The target was a DUF6457 domain-containing protein, possibly just one domain of it. The binding site lay mainly on helices, where charged side chains alternated with hydrophobic ones, and ran out into a loop.

The target sequence: MAVDDEMQVLSEWCEQLAKALQIPDLDVDQELLLDVARKAADQVIHAAAPVTAYMVGYVAGHKAGGGNAEGSREATARAADIAFRLCEDRANSKDGGGAGHTGVM

The starting antibody Fv: VH: EVQLVESGGGLVQPGGSLRLSCAASGYTFSNYRANWVRQAPGKGLEWVGDISFYVGVTNYNQNFKDRFTISRDKSKNTAYLQMNSLRAEDTAVYYCARLTFGKGNTNGQSYWGQGTLVTVSS VL: DIQMTQSPSSLSASVGDRVTITCRASESIDDDPLSSLNWFQQKPGKAPKLLIYSASNLQSGVPSRFSGSGSGTDFTLTISSLQPEDFATYYCHQEGGGSSAFGQGTKVEIK

Here is the predicted structure of the unmutated complex.
């Protein structure tokens, strides 16, 4: 299945699931969520991908729900940004030092 | 090596607009956030705002939120500062900076450009 | 936004003196795991140089006479024995919680 076909399948699934969960107004930023999951898998372990995505969604839902009708896309982006920052810190540790730190970075 | 180069500074009249650019080069681009920091002549450092290159999320010093807009072009590794409704007190050197202050055992990263001067005067 | 209040605004000291600069945050930063309290040195005509990050971590290449301490709202930069190259302006800096702020700066001058 081509990548564009997979994204179409994912989009149709998300619409169906949102309807079943009674959140049809949820704007799912699929590309962002896939990116944050991929970063977590790369910088932590594979299993971190679904866990990170869940935690990002939970925080985003909590923040958006507190105001009612708040834009879930922005709330998700801000929560995902936190996860990206933590992944960046781990990447710098792996790139910059491992077990031994040097000034040649 | 990481290098940051600001550009777009100059003389502008009060009420005018100006767009600054910060182009980054180097193979070790691991810091995804770009910061804008300004310094008026003889004054201290003032954070203007920042942007995440991954998601485009911006944060602003509240003093500038209604007049300044930060954006980025990820493909050019360049951040922008759009300044509107400029006032004399906006006269400053504007720096871009890539800052990472890791927790635990990581070194901090602090990359600054040389700054670009913006002068707002009649 | 968190405000950073730095003290003193300037000081005069001699080579060999112990120098202490304080920085107070308007809110505690201990509860934000993304918060970082940092110290920068700036000499005229130059971009700032990172000295201390995350309150007490010495940046690579910075002399051990520089140290940082503190938590909550109160932070301190100490220079244990001032050297001629240490005459500069020092800034505390907070990052985290979707904002960043610098203190007003402390100019350290030769007496």
């Amino acid at each position: 299945m081509a990548v564009d076909d997979e994204m179409q399948v994912l989009s149709e699934w998300c619409e169906q699931l949102a309807k079943a969960l009674q959140i049809p107004d949820l704007d799912v930023d699929q590309e962002l969520l896939l990116d944050v999951a991929r970063k977590a898998a790369d910088q932590v372990i594979h299993a971190a991908a679904p866990v990170t995505a869940y935690m990002v969604g939970y925080v985003a839902g909590h923040k958006a729900g507190g105001g009612n009708a708040e834009g879930s896309r922005e709330a998700t982006a801000r929560a995902a940004d936190i996860a990206f920052r933590l992944c960046e810190d781990r990447a710098n540790s792996k790139d910059g030092g491992g077990a031994g730190h040097t000034g040649v970075m | 090596e990481v290098q940051l180069v600001e550009s777009g500074g100059g003389l502008v009249q009060p009420g005018g607009s100006l767009r600054l650019s910060c182009a980054a080069s180097g193979y070790t681009f691991s810091n995804y956030r770009a910061n804008w920091v300004r310094q008026a002549p003889g004054k201290g450092l003032e954070w203007v705002g920042d942007i995440s290159f991954y998601v485009g999320v911006t944060n602003y010093n509240q003093n500038f939120k209604d007049r300044f807009t930060i954006s980025r072009d990820k493909s050019k590794n360049t951040a922008y500062l759009q300044m509107n409704s400029l006032r004399a007190e906006d006269t400053a050197v504007y720096y871009c900076a890539r800052l990472t202050f890791g927790k635990g055992n990581t070194n901090g990263q602090s990359y600054w450009g040389q700054g670009t001067l913006v002068t707002v005067s009649s | 936004d968190i405000q950073m209040t730095q003290s003193p605004s300037s000081l005069s000291a001699s080579v060999g003196d112990r120098v202490t600069i304080t920085c107070r945050a308007s809110e505690s930063i201990d509860d934000d795991p993304l918060s970082s309290l940092n110290w920068f040195q700036q000499k005229p005509g130059k971009a700032p140089k990172l000295l201390i990050y995350s309150a007490s971590n010495l940046q690579s290449g910075v002399p051990s006479r520089f140290s940082g301490s503190g938590s909550g709202t109160d932070f301190t930069l100490t220079i244990s024995s001032l050297q001629p190259e240490d005459f500069a302006t020092y800034y505390c800096h907070q990052e985290g919680g979707g904002s960043s702020a610098f203190g007003q700066g402390t100019k350290v001058e030769i007496k």

None of these antibodies was made or tested, so every structure and binding effect is a prediction. Numbering runs sequentially along each chain. Binder residues carry VH or VL, and all others belong to the target. Each step was compared with the template, the best design up to that point.

## Step 1

When VH R33N/Y54R/G108A went into the binder, predicted affinity held, and the template stayed. VH R33 had formed a salt bridge with D81, whereas asparagine only grazed R85. VH R54 kept the tyrosine's packing on F84 and paired with D35, but a hydrogen bond to K39 became a like-charge encounter. VH 108 made no steady contact. Gains and losses may have cancelled.

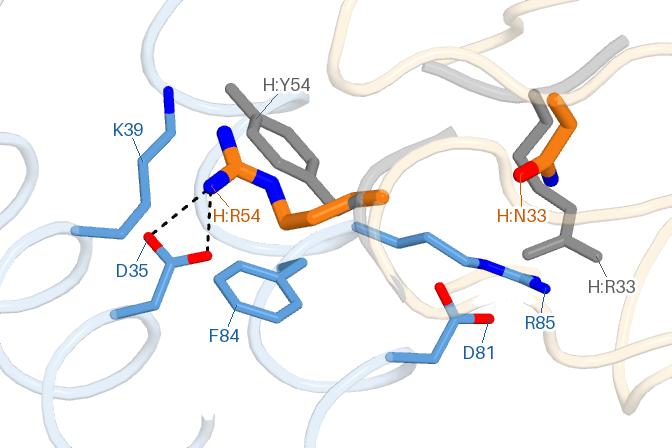
VH Y54R/R33N near D35, K39, D81 and F84, with old side chains gray, new ones orange and target residues blue. Here and below, any dashes link polar atoms that lie close in one sampled model; the text counts only contacts that most of the models share.

## Step 2

Consider VH N105F, which left predicted binding about the same and was not kept. The asparagine had brushed S93, while the ring packed against I82, R85 and L86. However, the pose shifted, separating VL L34 from I82 and breaking the salt bridge between VL E95 and R85, which probably offset the gain.

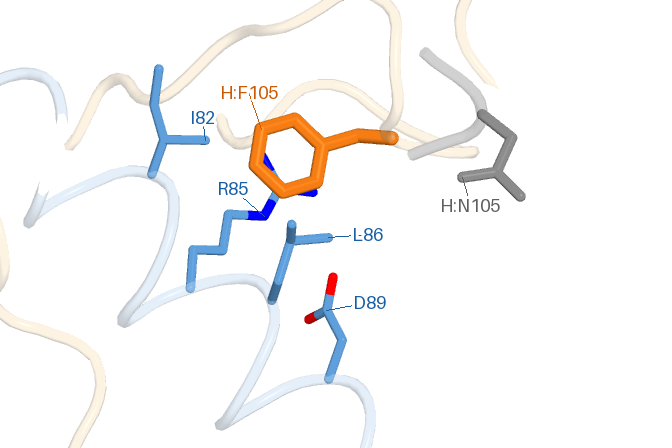
VH N105F near I82, R85 and L86, with the old binder laid onto the new pose.

## Step 3

Introducing VH Y54K/T106S/N107Y raised predicted binding, giving a new template. VH K54 exchanged the tyrosine's K39 contacts for a salt bridge with D35 and still lay against F84. VH 106 went from packing on S93 to hydrogen-bonding its backbone. VH Y107 found no steady partner, and the shifted pose brought VL P33 onto L86. The new polar pairings plausibly helped, though none was isolated.

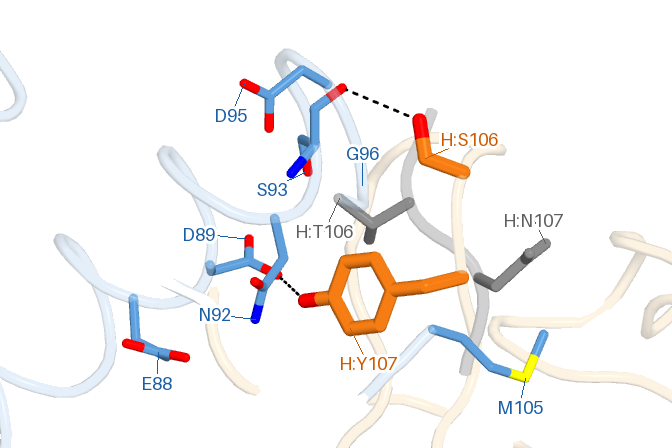
VH T106S/N107Y near N92, S93 and M105, with the old binder laid onto the new pose.

## Step 4

The VH G26T/G102K/Y107Q variant paralleled the template in predicted binding and was set aside. Where glycine had skimmed D89, VH K102 rested on N92, and the VL G97 backbone gained a hydrogen bond to R85. VH 26 and 107 had no steady contacts before or after. The added contacts brought no net benefit.

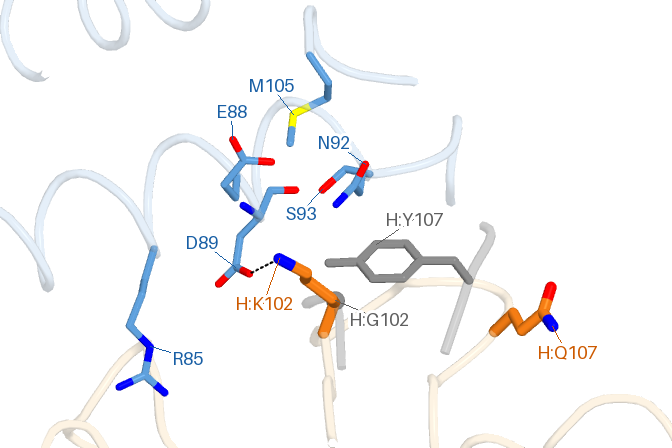
VH G102K/Y107Q near D89, N92 and M105.

## Step 5

When VH G102I/G108V/Y111W went in, predicted affinity fell, so the template stood. VH I102 pressed against D89, VH 108 remained uninvolved, and VH 111 lost faint contacts with G103 and M105. A hydrophobic group may have suited the carboxylate poorly, but the contacts offered no firm explanation.

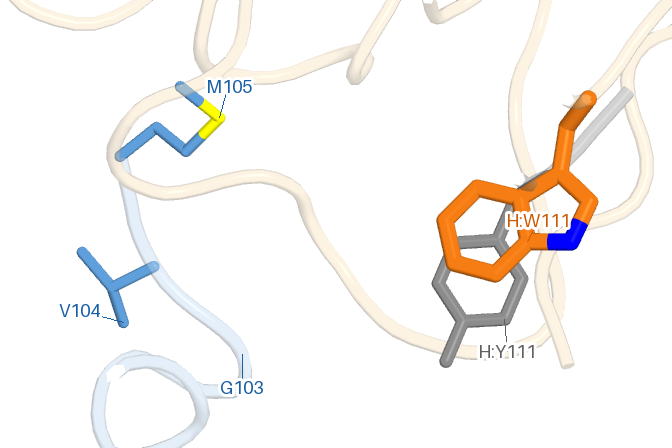
VH Y111W near G103, V104 and M105.

## Step 6

Consider VH V57L/N59D/G104Q, which sharply worsened predicted binding and left no reliable pose. In the template, VH V57 had packed against A77 and R78, VH N59 had hydrogen-bonded R78, and the VH G104 backbone had bonded to S93. Larger side chains may not have fitted, and an aspartate beside R78, attractive on paper, did not rescue the combination.

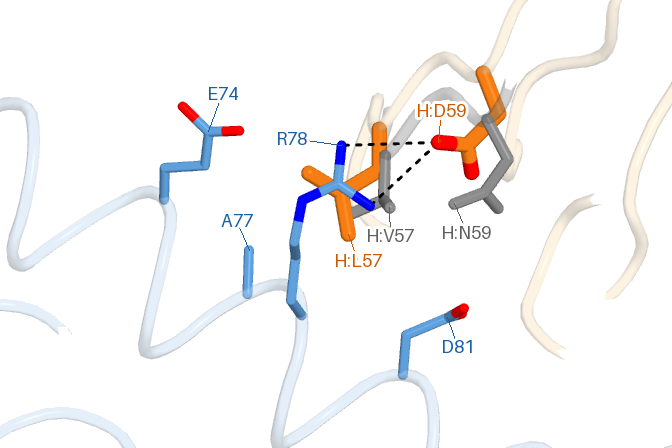
VH V57L/N59D near A77, R78 and D81.

## Step 7

Introducing VH V55T/N105S with VL E95Y raised predicted binding, and this became the template. VH V55 had lain against L32, A77 and F84. Threonine, similar in shape, kept F84 and added a hydrogen bond to D81. VH 105, previously free, now bonded to D89 through both backbone and side chain.

VL Y95 gave up the R85 salt bridge, while the new pose settled VH F101 on R85 and E88. Offering hydroxyls to two aspartates was a plausible source of the gain, though the substitutions were not separated.

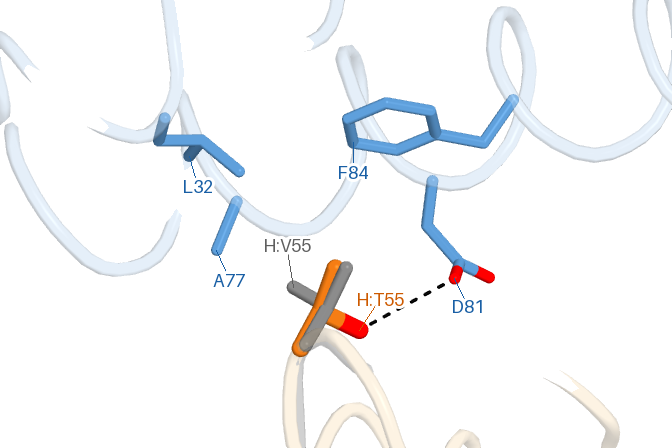
VH V55T near L32, A77, D81 and F84.

## Step 8

The variant with VH G104Y/Y107Q and VL L34E fell far below the template in predicted binding and could not be placed with confidence. The VH G104 backbone had bonded to D89 and S93, VH Y107 had by now engaged N92 and H101, and VL L34 had covered R85 and L86. Losing a flexible glycine, losing the ring or putting charge against L86 could each have hurt.

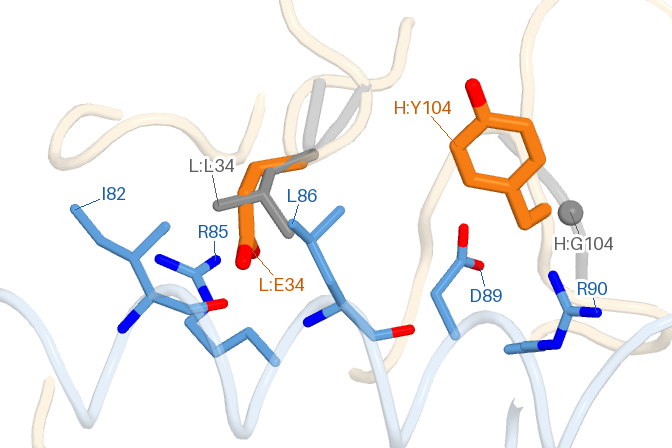
VH G104Y and VL L34E near R85, L86 and D89, with the variant laid onto the earlier pose.

## Step 9

When VH T100D/F101L/Y107N went in, predicted affinity dropped steeply, and the template stayed. VH 100 had no steady contact either way. VH L101 lost the ring's packing on R85 and E88, and VH N107 barely reached N92. The backbones of VH K103 and G104 also released D89, suggesting that the aromatic rings had helped seat CDR-H3.

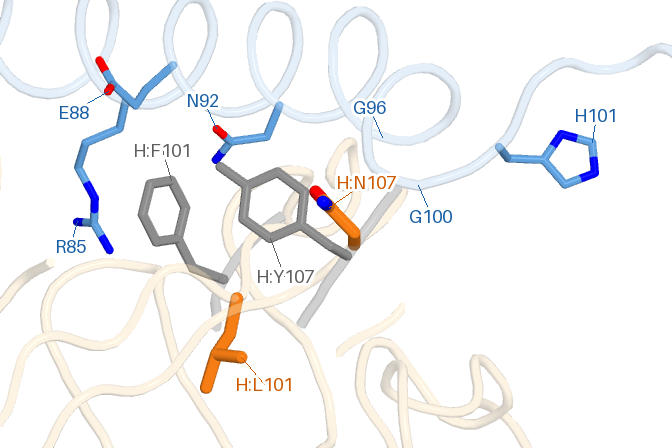
VH Y107N/F101L near R85, E88, N92 and H101.

## Step 10

Consider VH S30P/N59S/F101L, which worsened predicted binding and was dropped. VH 30 stayed out of contact, and the shorter VH S59 lost the hydrogen bond to R78. VH L101 again missed R85 and E88, and the same backbone bonds to D89 vanished, despite a new bond from VH S105 to N92. The repetition cast suspicion on VH F101L without isolating it.

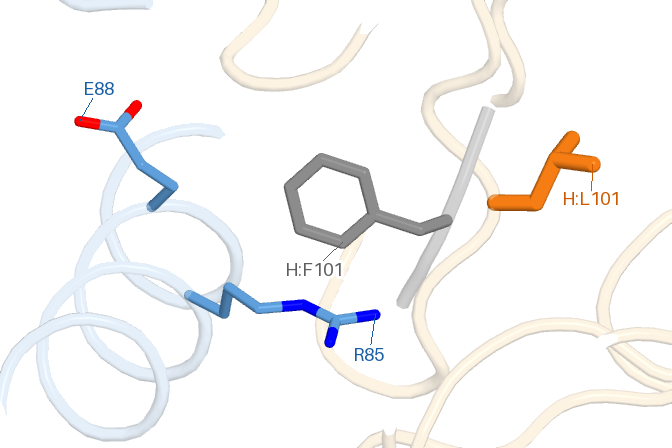
VH F101L near R85 and E88.

## Step 11

Introducing VH T28W/F53W with VL P33V greatly lowered predicted binding, leaving the template in place. Neither VH position had a steady contact before or after. VL P33 had packed against L86, which valine only grazed, and VH V57 and K103 lost contacts with D81 and D89. Proline's rigidity may have mattered, or the tryptophans may have disturbed their loops.

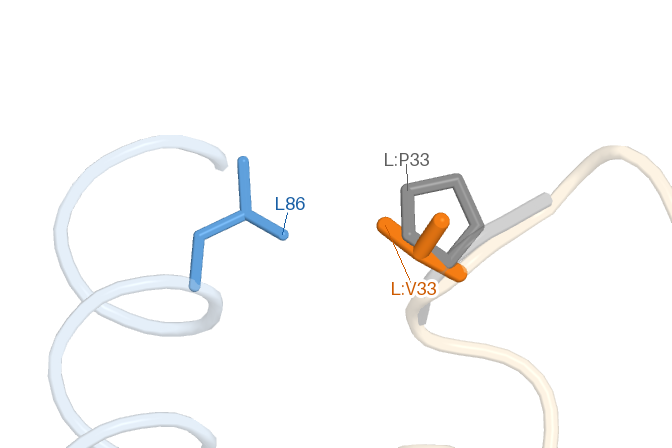
VL P33V near L86.

## Step 12

The VH N31S variant matched the template in predicted binding and was not adopted. Both small polar side chains merely brushed E88, so this rim position seemed indifferent to the exchange.

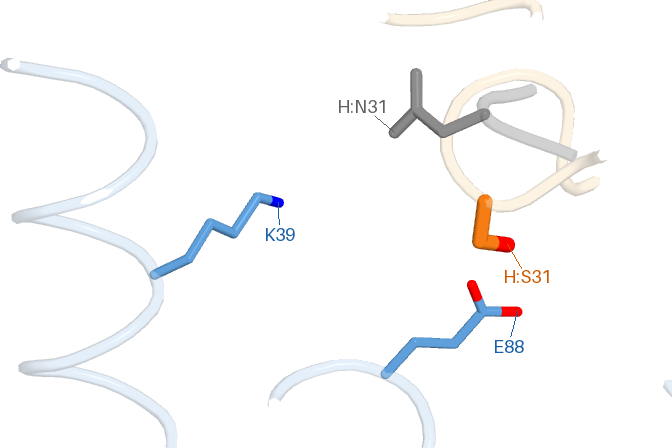
VH N31S near K39 and E88.

## Step 13

When VL G97I went in, predicted affinity rose, giving a new template. The glycine had hardly touched R85, while isoleucine reached I82. Since this substitution came alone, the gain was its own, probably because covering a hydrophobic side chain outweighed the loss of the VH S105 backbone bond to D89.

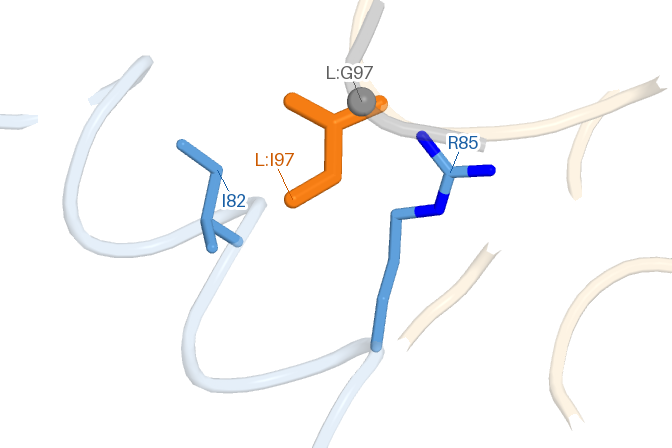
VL G97I near I82 and R85.

## Step 14

Consider VL S56E, which left predicted binding essentially alone and was not kept. Neither side chain made a steady contact, so the added charge apparently had nothing to act on.

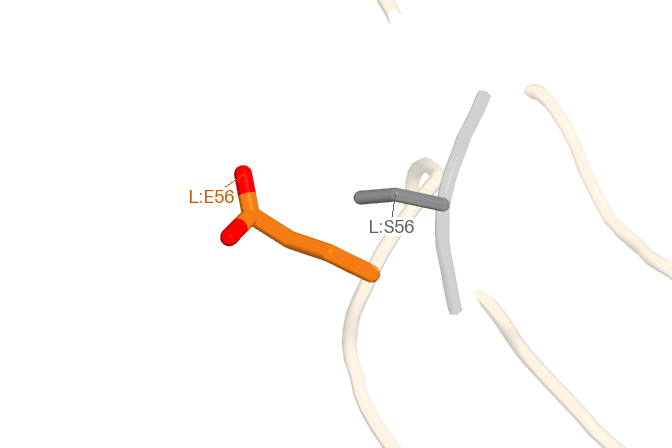
VL S56E, with no target residue close enough to draw.

## Step 15

Introducing VL Y95S left predicted binding intact, and the template stayed. A faint contact with R85 disappeared, while VH S106 gained a hydrogen bond to the G96 backbone. The tyrosine ring acquired in step 7 thus seemed dispensable.

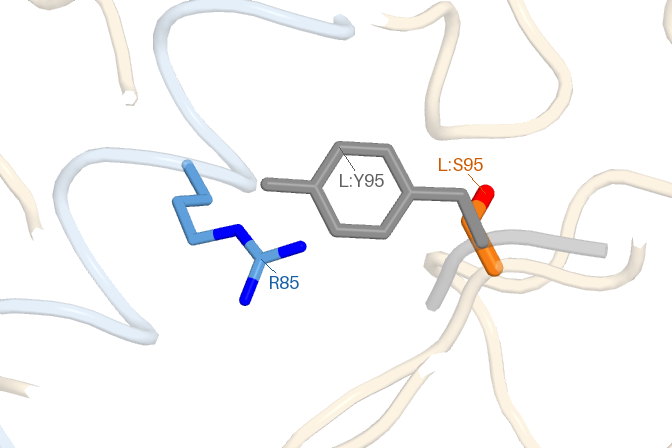
VL Y95S near R85.

## Step 16

The variant with VH S52D/G102L and VL L34E badly underperformed the template in predicted binding, with no dependable pose. VH S52 had hydrogen-bonded D81, so aspartate would probably have set two negative charges together. VH G102 had skimmed D89, and VL L34 had packed against R85 and L86. As in step 8, VL L34E accompanied a large loss without being tried alone.

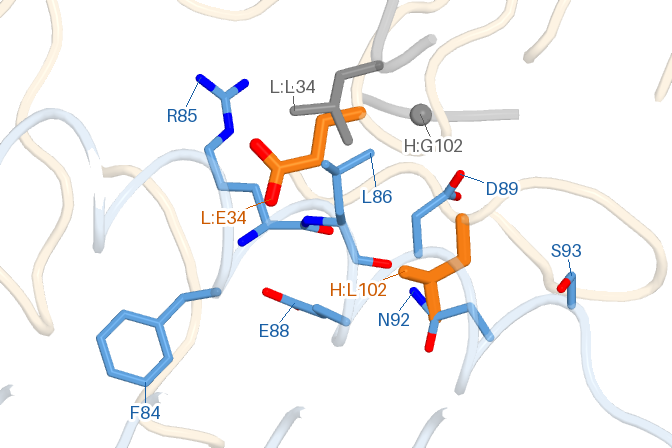
VL L34E and VH G102L near R85, L86 and D89, with the variant laid onto the earlier pose.

## Step 17

When VH S106K/Q109N and VL N57Y went in, predicted affinity rose, and all three were kept. VH S106 had packed against N92 and bonded to its backbone. Lysine bonded to N92 through its own backbone and extended the packing to K94. VH 109 lost faint contacts with E88 and N92, and VL 57 stayed clear. The lysine's reach was the likeliest explanation, though it was not isolated.

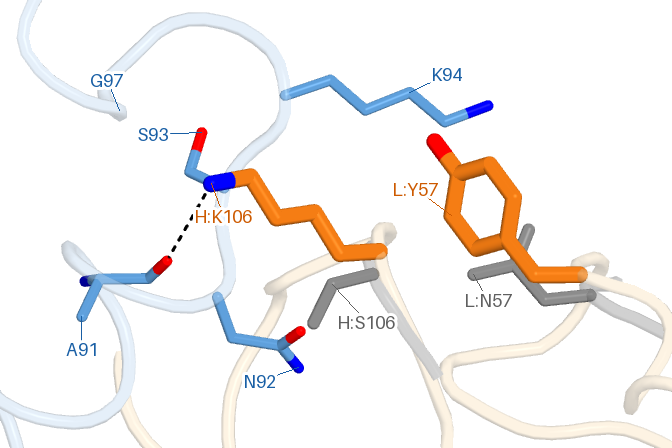
VH S106K and VL N57Y, with N92, S93 and K94 among the target residues drawn.

## What the target favored

That last template was the best overall, with a confidently modelled interface and far better predicted binding than the start. It carried VH Y54K/V55T/N105S/T106K/N107Y/Q109N and VL N57Y/E95Y/G97I.

The final sequence: VH: EVQLVESGGGLVQPGGSLRLSCAASGYTFSNYRANWVRQAPGKGLEWVGDISFKTGVTNYNQNFKDRFTISRDKSKNTAYLQMNSLRAEDTAVYYCARLTFGKGSKYGNSYWGQGTLVTVSS VL: DIQMTQSPSSLSASVGDRVTITCRASESIDDDPLSSLNWFQQKPGKAPKLLIYSASYLQSGVPSRFSGSGSGTDFTLTISSLQPEDFATYYCHQYGIGSSAFGQGTKVEIK

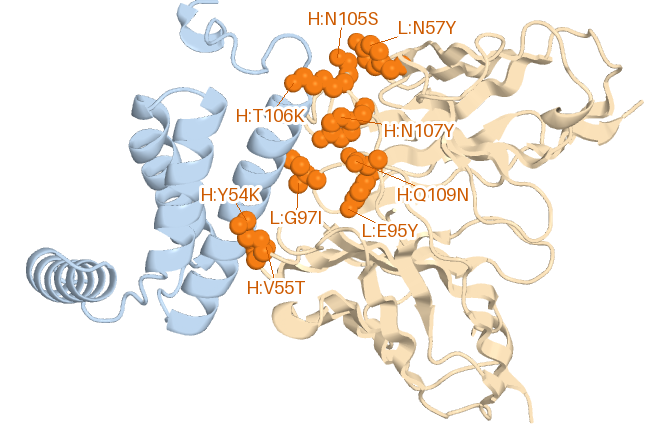
The final complex, with the target pale blue, the binder pale orange and side chains changed from the start as orange spheres.

The predictions favored positive charges and hydroxyls facing the target's acids: VH K54 at D35, VH R33, S52 and T55 at D81, and VH R98 at E88. VH V57, T58 and N59 held the region around R78. They also favored hydrophobic cover, with VL I97 on I82, the one gain traced to a single substitution, and VL P33 and L34 on L86.

In CDR-H3, they favored aromatic rings at VH 101, against R85 and E88, and at VH 107, beside N92. The VH K103 and G104 backbones bonded to D89, and the long VH K106 lay along N92 and K94.

The cautions all came from combined substitutions. The predictions argued against acids at VH 52 or VL 34, bulk at VH 104, branched hydrophobic groups at VH 102, and giving up VH N59, VH F101 or VL P33.